# Shaping a minibinder against DndE

The target is the archaeal DNA sulfur modification protein DndE: MESFNRIRISSDSTIKLRTLKTRTGLTPNLLCRIGLCYSLNKGPTPKGITEIDEEGQEFNRYTLTGQFDIYIIALIKQRCLIDEINPKSSFIEQFKLHLNNGIQLMYGRVRSLMDINNLLDDTK

The starting design is a 67-residue minibinder: MKEKDAFKEGMELMREYILNNPDKGDEPAKELTNKETIKELEEALPKVPKPLRPPLEEYIKELKEEL

Predicted complex (target, then binder):
């Protein structure tokens, strides 16, 4: 866990994140946290998506997770266990997959700050 | 379904945090040792909703095995 201090998202995710910032007024860090949790709640990442470019925006992991760091780590581990993925070998990969997936899901669903409210209430 | 409840409660905690603490959004987490992380997790356990407790307990167990 402590070995991953920098996280870089895809080029596509970076563009979508800028659009989401314009739509909502929220910072990239908050949008990433919301997206990450939303993706974890939806289930495993889409099957067959194992290669995501890392040519986009870079985040410090602790700035990205903020006060939710311990919860996010615990939830990713739990998601891995449910999905029959070894969290010890795949944690960082799963973190990145869910982060990029969460940005994609929000981009398709969120048009304004009000939609963030509805998104957080949507459990399925 | 309990595992699904953990993710739902995680989203609710995130929602509450963001809506009630907008100016804390960019404040970084402190980088902690394993011992310090265990202490924070143990202090959090009684305060979090029950569905979040099993993932936190498992994380504590893993950290203790690494000490």
């Amino acid at each position: 866990m402590e070995s991953f201090n920098r996280i870089r998202i895809s080029s596509d995710s970076t563009i979508k994140l800028r659009t989401l910032k314009t739509r909502t007024g929220l910072t990239p860090n908050l949008l990433c946290r919301i997206g990450l949790c939303y993706s974890l709640n939806k289930g495993p990442t889409p099957k067959g998506i194992t290669e995501i470019d890392e040519e986009g925006q870079e985040f410090n992991r602790y700035t990205l997770t903020g006060q939710f760091d311990i919860y996010i780590i615990a939830l990713i581990k739990q998601r891995c266990l449910i999905d029959e993925i070894n969290p010890k070998s795949s944690f960082i990969e799963q973190f990145k997959l869910h982060l990029n997936n969460g940005i994609q899901l929000m981009y398709g669903r969120v048009r304004s700050l009000m939609d963030i409210n509805n998104l957080l209430d949507d459990t399925k | 379904m309990k595992e699904k409840d953990a993710f739902k409660e995680g989203m609710e905690l995130m929602r509450e945090y963001i809506l009630n603490n907008p100016d804390k959004g960019d404040e970084p987490a402190k980088e902690l040792t394993n011992k310090e992380t265990i202490k924070e997790l143990e202090e959090a356990l009684p305060k979090v909703p029950k569905p979040l407790r099993p993932p936190l307990e498992e994380y504590i167990k893993e950290l203790k095995e690494e000490l």

The site is mostly helical, with hydrophobic target residues such as I34, F68, Y71, L75 and L120 among charged ones such as R33, K77 and R79. The binder meets it chiefly through helix 1, helix 4 and a loop following helix 2.

All structures and binding outcomes here are computed, and none has been tested experimentally. Each mutant is made from, and compared with, the best design so far, called the incumbent.

## Helix 1 and the charged edges

On the binder, E3 touches target I82, while F7 nestles among target L40, N41, L75, Q78, R79 and I82. After E3S and F7N, does the binder attach better?

No, it is predicted to attach less well. S3 touches target Q78 and I82, but N7 keeps only L40 and N41. Losing the aromatic ring is the likely cost, though the substitutions are not tested separately.

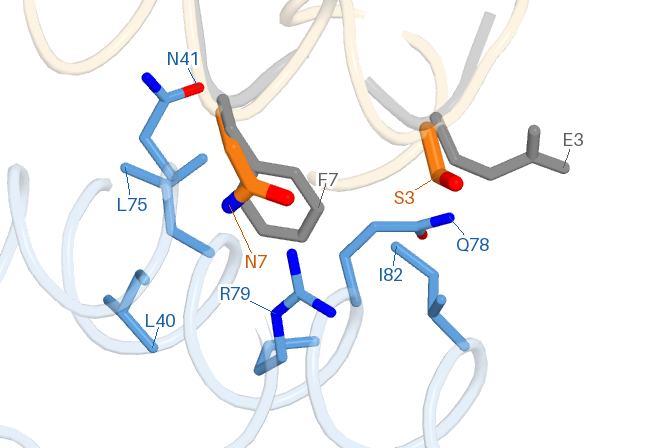
F7N and E3S beside target L40, L75, Q78 and I82, with old side chains gray, new ones orange and target residues blue. Only one of the repeated predictions is pictured each time, with dashes for its possible hydrogen bonds; the text counts only contacts that most of the models share.

E3M, K8I and K24Y replace that same glutamate and two lysines: K8 grazes target N41, and K24 grazes target R33 and Q67. Is this mutant at least as good as the incumbent?

No, it is predicted to fall far short. It cannot be placed reliably on the target, so no contacts explain why.

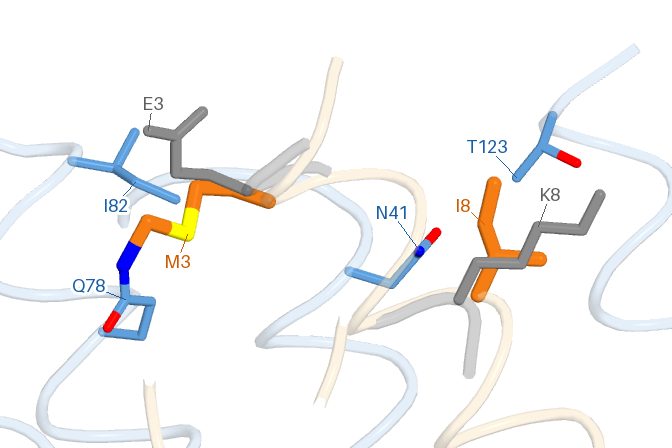
K8I and E3M with target N41, Q78, I82 and T123.

Binder M11 lies against target C37, Y38, N41 and L120. Does M11A improve binding?

No, the predicted effect is roughly neutral, and the incumbent stays. Alanine still touches target C37 and L120, suggesting that methionine's length is dispensable.

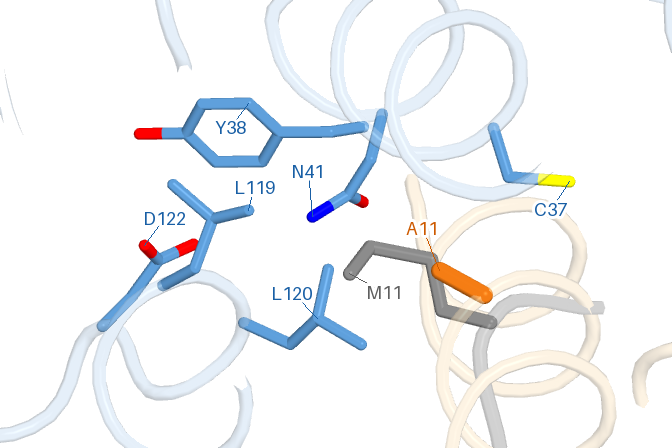
M11A with target C37, Y38, N41 and L120.

K30Q, E31K and E62R come together. Binder K30 brushes target Y62, E31 rests against it, and binder E62 forms a salt bridge with target K77. Is this mutant a stronger binder?

No, it is predicted to be far weaker, and no dependable pose emerges. Arginine facing target K77 could turn attraction into repulsion, but the blame cannot be assigned.

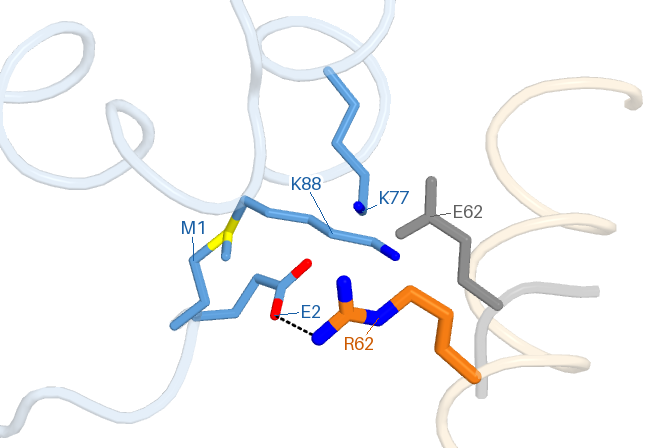
E62R with target M1, E2, K77 and K88.

Binder R15 leans on target L120 and forms a salt bridge with target D121. Does R15I give a better, worse or equivalent binder?

A better one, by prediction, and it becomes the incumbent. Isoleucine gives up the salt bridge but contacts both I34 and L120 of the target. This greasy patch apparently suits a branched hydrocarbon better than a charge.

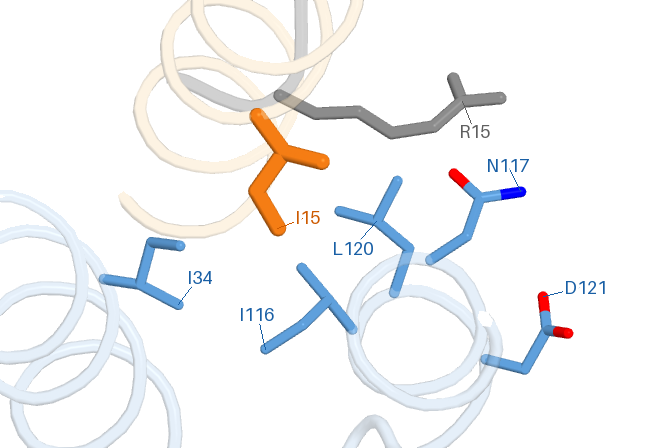
R15I with target I34, I116, L120 and D121.

## Helices 1 and 2 and their surroundings

Binder M14 sits among target R33, I34, C37 and F68. After M14L, does the binder attach better?

No, modelled attachment is much poorer. Leucine touches the same residues, so the contacts offer little explanation. Its branched shape may fit this pose less well than flexible methionine.

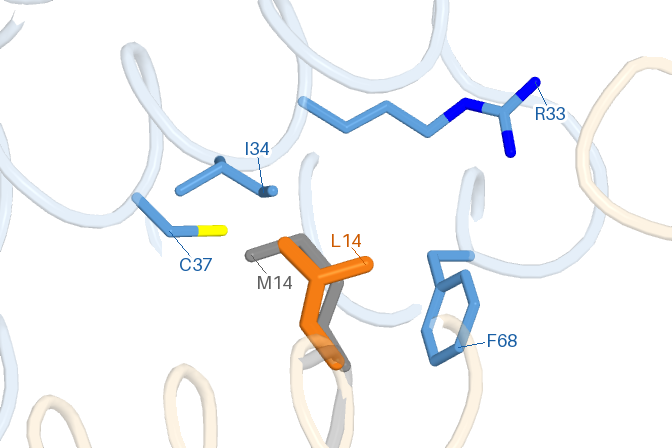
M14L with target R33, I34, C37 and F68.

In binder helix 2, D26 hydrogen-bonds to target T27 and N29. Does D26Y at least match the incumbent?

No, it falls short in the prediction. Tyrosine lies against both residues without those hydrogen bonds, which the compact carboxylate is probably better placed to accept.

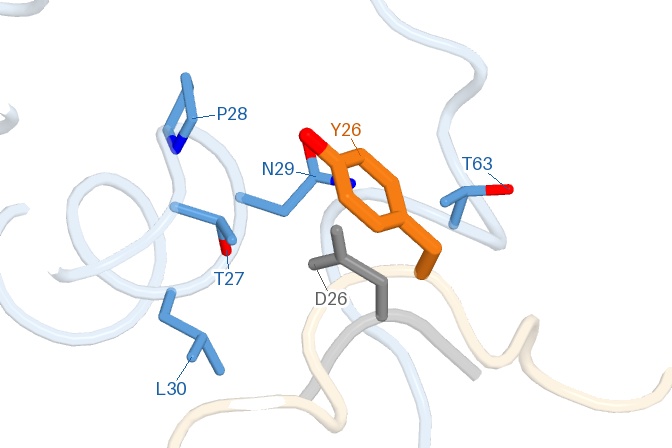
D26Y with target T27, P28, N29, L30 and T63.

A6, in binder helix 1, only just reaches target L75. Does A6L improve binding?

No, it makes predicted binding far worse. Leucine merely skims target Y71, L75 and Q78, while binder M14 loses target I34 and binder D26 loses its bond to target T27. The extra bulk may disturb how the binder sits.

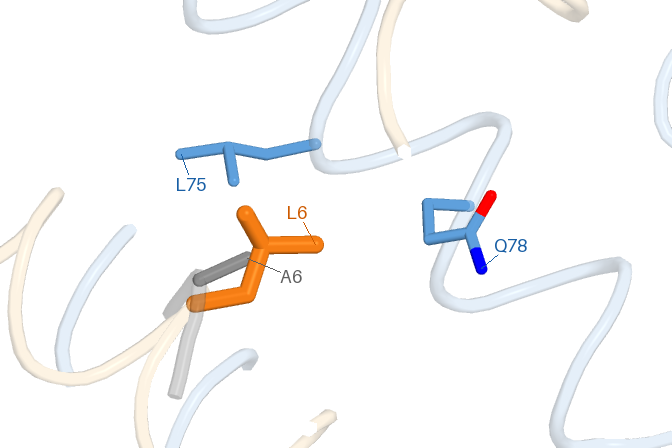
A6L with target L75 and Q78.

Now A6L comes with F7M, in the pocket around target L75, and Y59H, replacing a helix 4 tyrosine that covers target I73, A74 and K77. Is this mutant stronger than the incumbent?

No, it is computed to be much weaker, with no trustworthy placement. A6L is already damaging alone, so the cost of the other substitutions remains unknown.

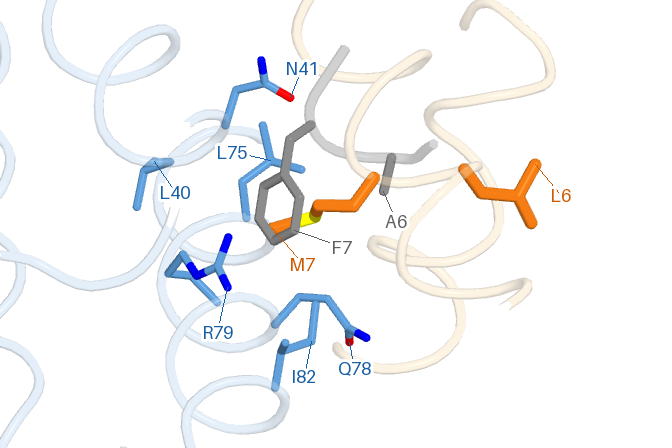
F7M and A6L with target L40, L75, Q78 and I82.

Binder E12 touches target L120, the G25 backbone hydrogen-bonds to target R33, and E62 pairs with target K77. Do E12R, G25D and E62P make a better, worse or equivalent binder?

A worse one, as modelled. R12 keeps target L120 and D25 bonds to target T27 and N29, but binder D26 loses its T27 bond and P62 has no lasting contact. The missing salt bridge, or proline straining helix 4, could contribute.

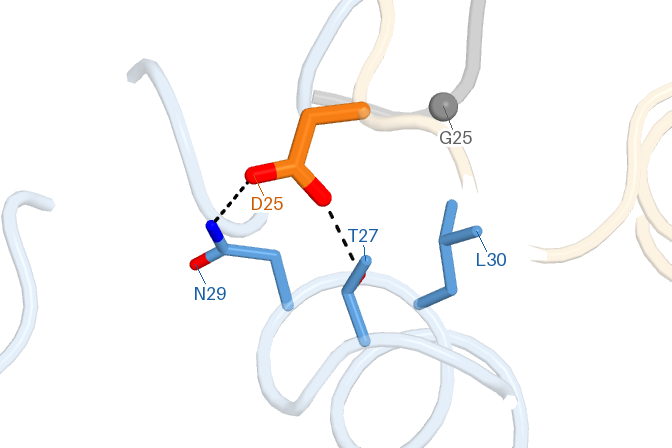
G25D with target T27, N29 and L30.

## The loop and the face of helix 1

In the binder's loop, E27 makes only glancing contact with target G66 and Q67. After E27R, does the binder attach better?

No, it is expected to attach far less well. Arginine only brushes target T63 and G66, and neighbouring binder P28 loses target Y62 and T63. The loop may be unseated.

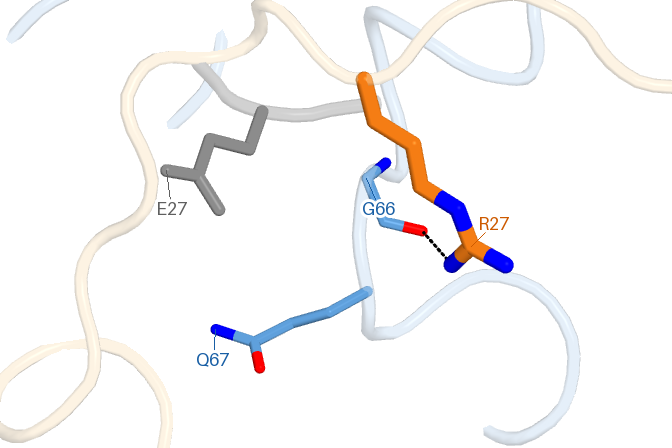
E27R with target G66 and Q67.

Binder M11 now touches target C37, Y38, L119 and L120, and E12 also touches L120. With M11A and E12R together, is the mutant at least as good as the incumbent?

Yes, it is predicted to surpass it, and both substitutions are carried forward. The pose shifts, putting A11 against target N41 and R12 against target T123 and K124. A smaller residue at 11 may let the helix resettle, but M11A alone was neutral earlier, so neither substitution earns sole credit.

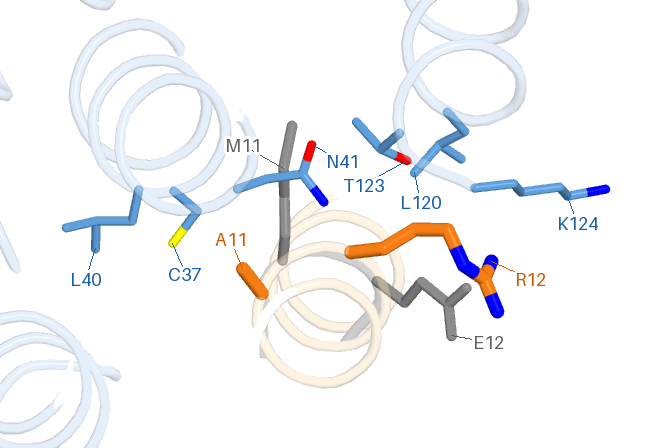
M11A and E12R, with the old binder laid onto the new pose, beside target C37, N41, L120, T123 and K124.

Binder E16 is at the fringe of target L120, and E31 still rests on target Y62. Do E16N and E31K improve binding?

No, they are computed to be roughly neutral and are not kept. N16 settles against target L120 and K31 retains Y62, plausibly because lysine and glutamate both offer the ring a hydrocarbon stem.

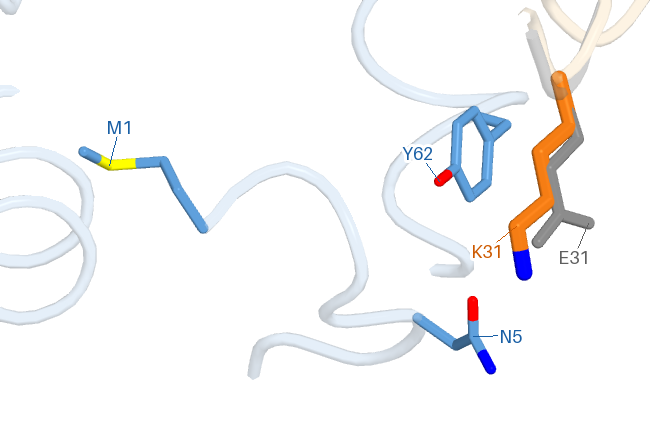
E31K with target M1, N5 and Y62.

Binder K30 has only slight contact with target Y62. Is K30G a stronger binder than the incumbent?

No, it is predicted to be far weaker. Glycine still grazes Y62, and the backbones of binder E27 and P28 even gain hydrogen bonds to target Q67. The contacts do not explain the loss; glycine may make the loop too flexible.

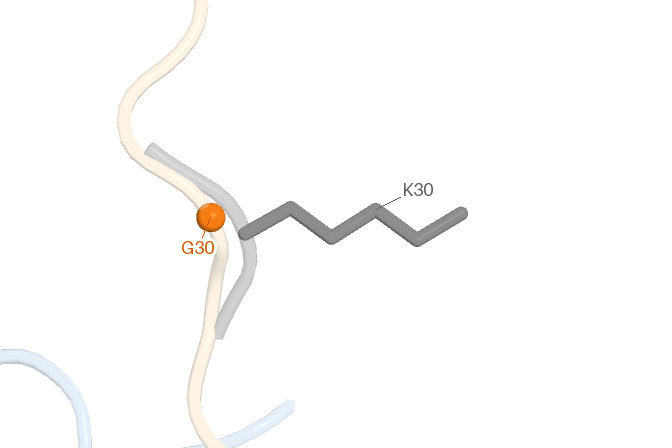
K30G, with no target residue close enough to be drawn.

In the shifted pose, binder M14 lies among target C37, F68, Y71 and L75. Is M14L better, worse or equivalent here?

Equivalent, by prediction, so methionine stays. Leucine keeps target C37, Y71 and L75 but misses F68. The new surroundings seem to tolerate a branch that the earlier ones did not.

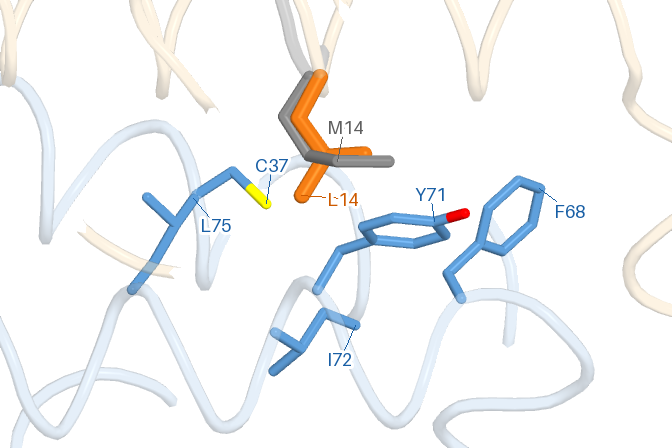
M14L with target C37, F68, Y71, I72 and L75.

Binder K4 touches target I82, E27 skims target G66, and P28 rests on target Y62. After K4E, E27K and P28A, does the binder attach better?

Yes, it is predicted to attach better and becomes the incumbent. E4 forms a salt bridge with target R79, K27 lies against target Q67 with a hydrogen bond between their backbones, and A28 meets target T63. Charge pairing and a reseated loop may both help. Given the earlier E27R result, positive charge at 27 is not a sufficient explanation.

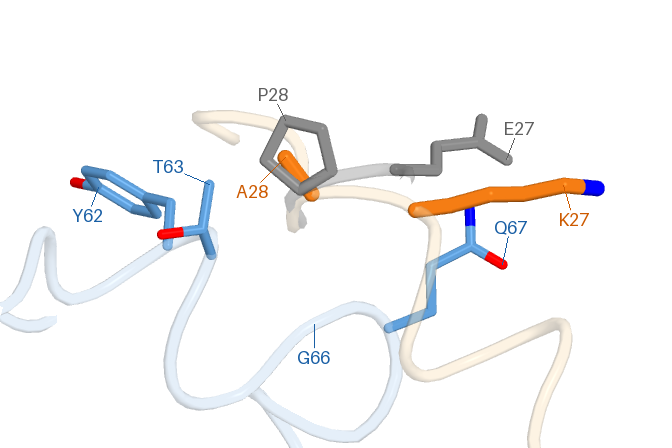
P28A and E27K with target Y62, T63, G66 and Q67.

## The whole interface

The best design overall carries K4E, M11A, E12R, R15I, E27K and P28A: MKEEDAFKEGARLMIEYILNNPDKGDKAAKELTNKETIKELEEALPKVPKPLRPPLEEYIKELKEEL

It is predicted to bind far better than the starting design, and its interface is modelled with confidence.

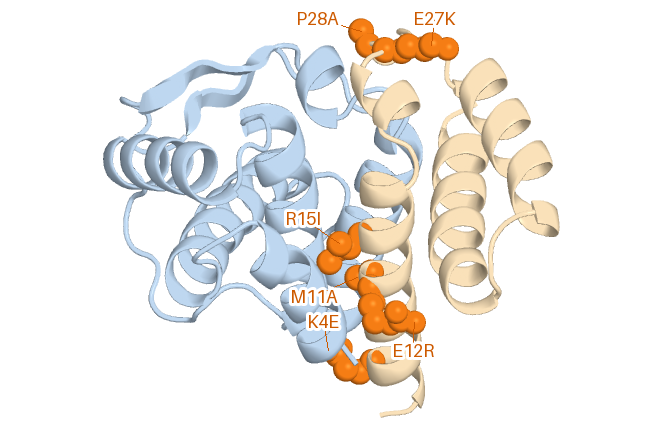
The final complex, with the target pale blue, the binder pale orange and side chains that differ from the start as orange spheres.

The predictions favor a hydrophobic face on binder helix 1: an aromatic F7 between target L40, L75 and I82, methionine at 14 (leucine is tolerated only in the later pose), and isoleucine at 15, which ends up against target C37, Y38 and L120. A small A11 with a long R12, and an acidic E4 facing target R79, are favored as parts of combinations.

Elsewhere on the binder, they favor keeping aspartate at 26, Y59 over target I73 and A74, and an acidic E62 beside target K77. In the preferred loop, K27 and A29 make backbone hydrogen bonds to target Q67 and Y62.

They argue against leucine at binder position 6, tyrosine at 26, glycine at 30 and, at least in the earlier pose, arginine at 27. Positions that scarcely touch the target can still be costly to change, and a substitution is worth judging afresh once the pose moves.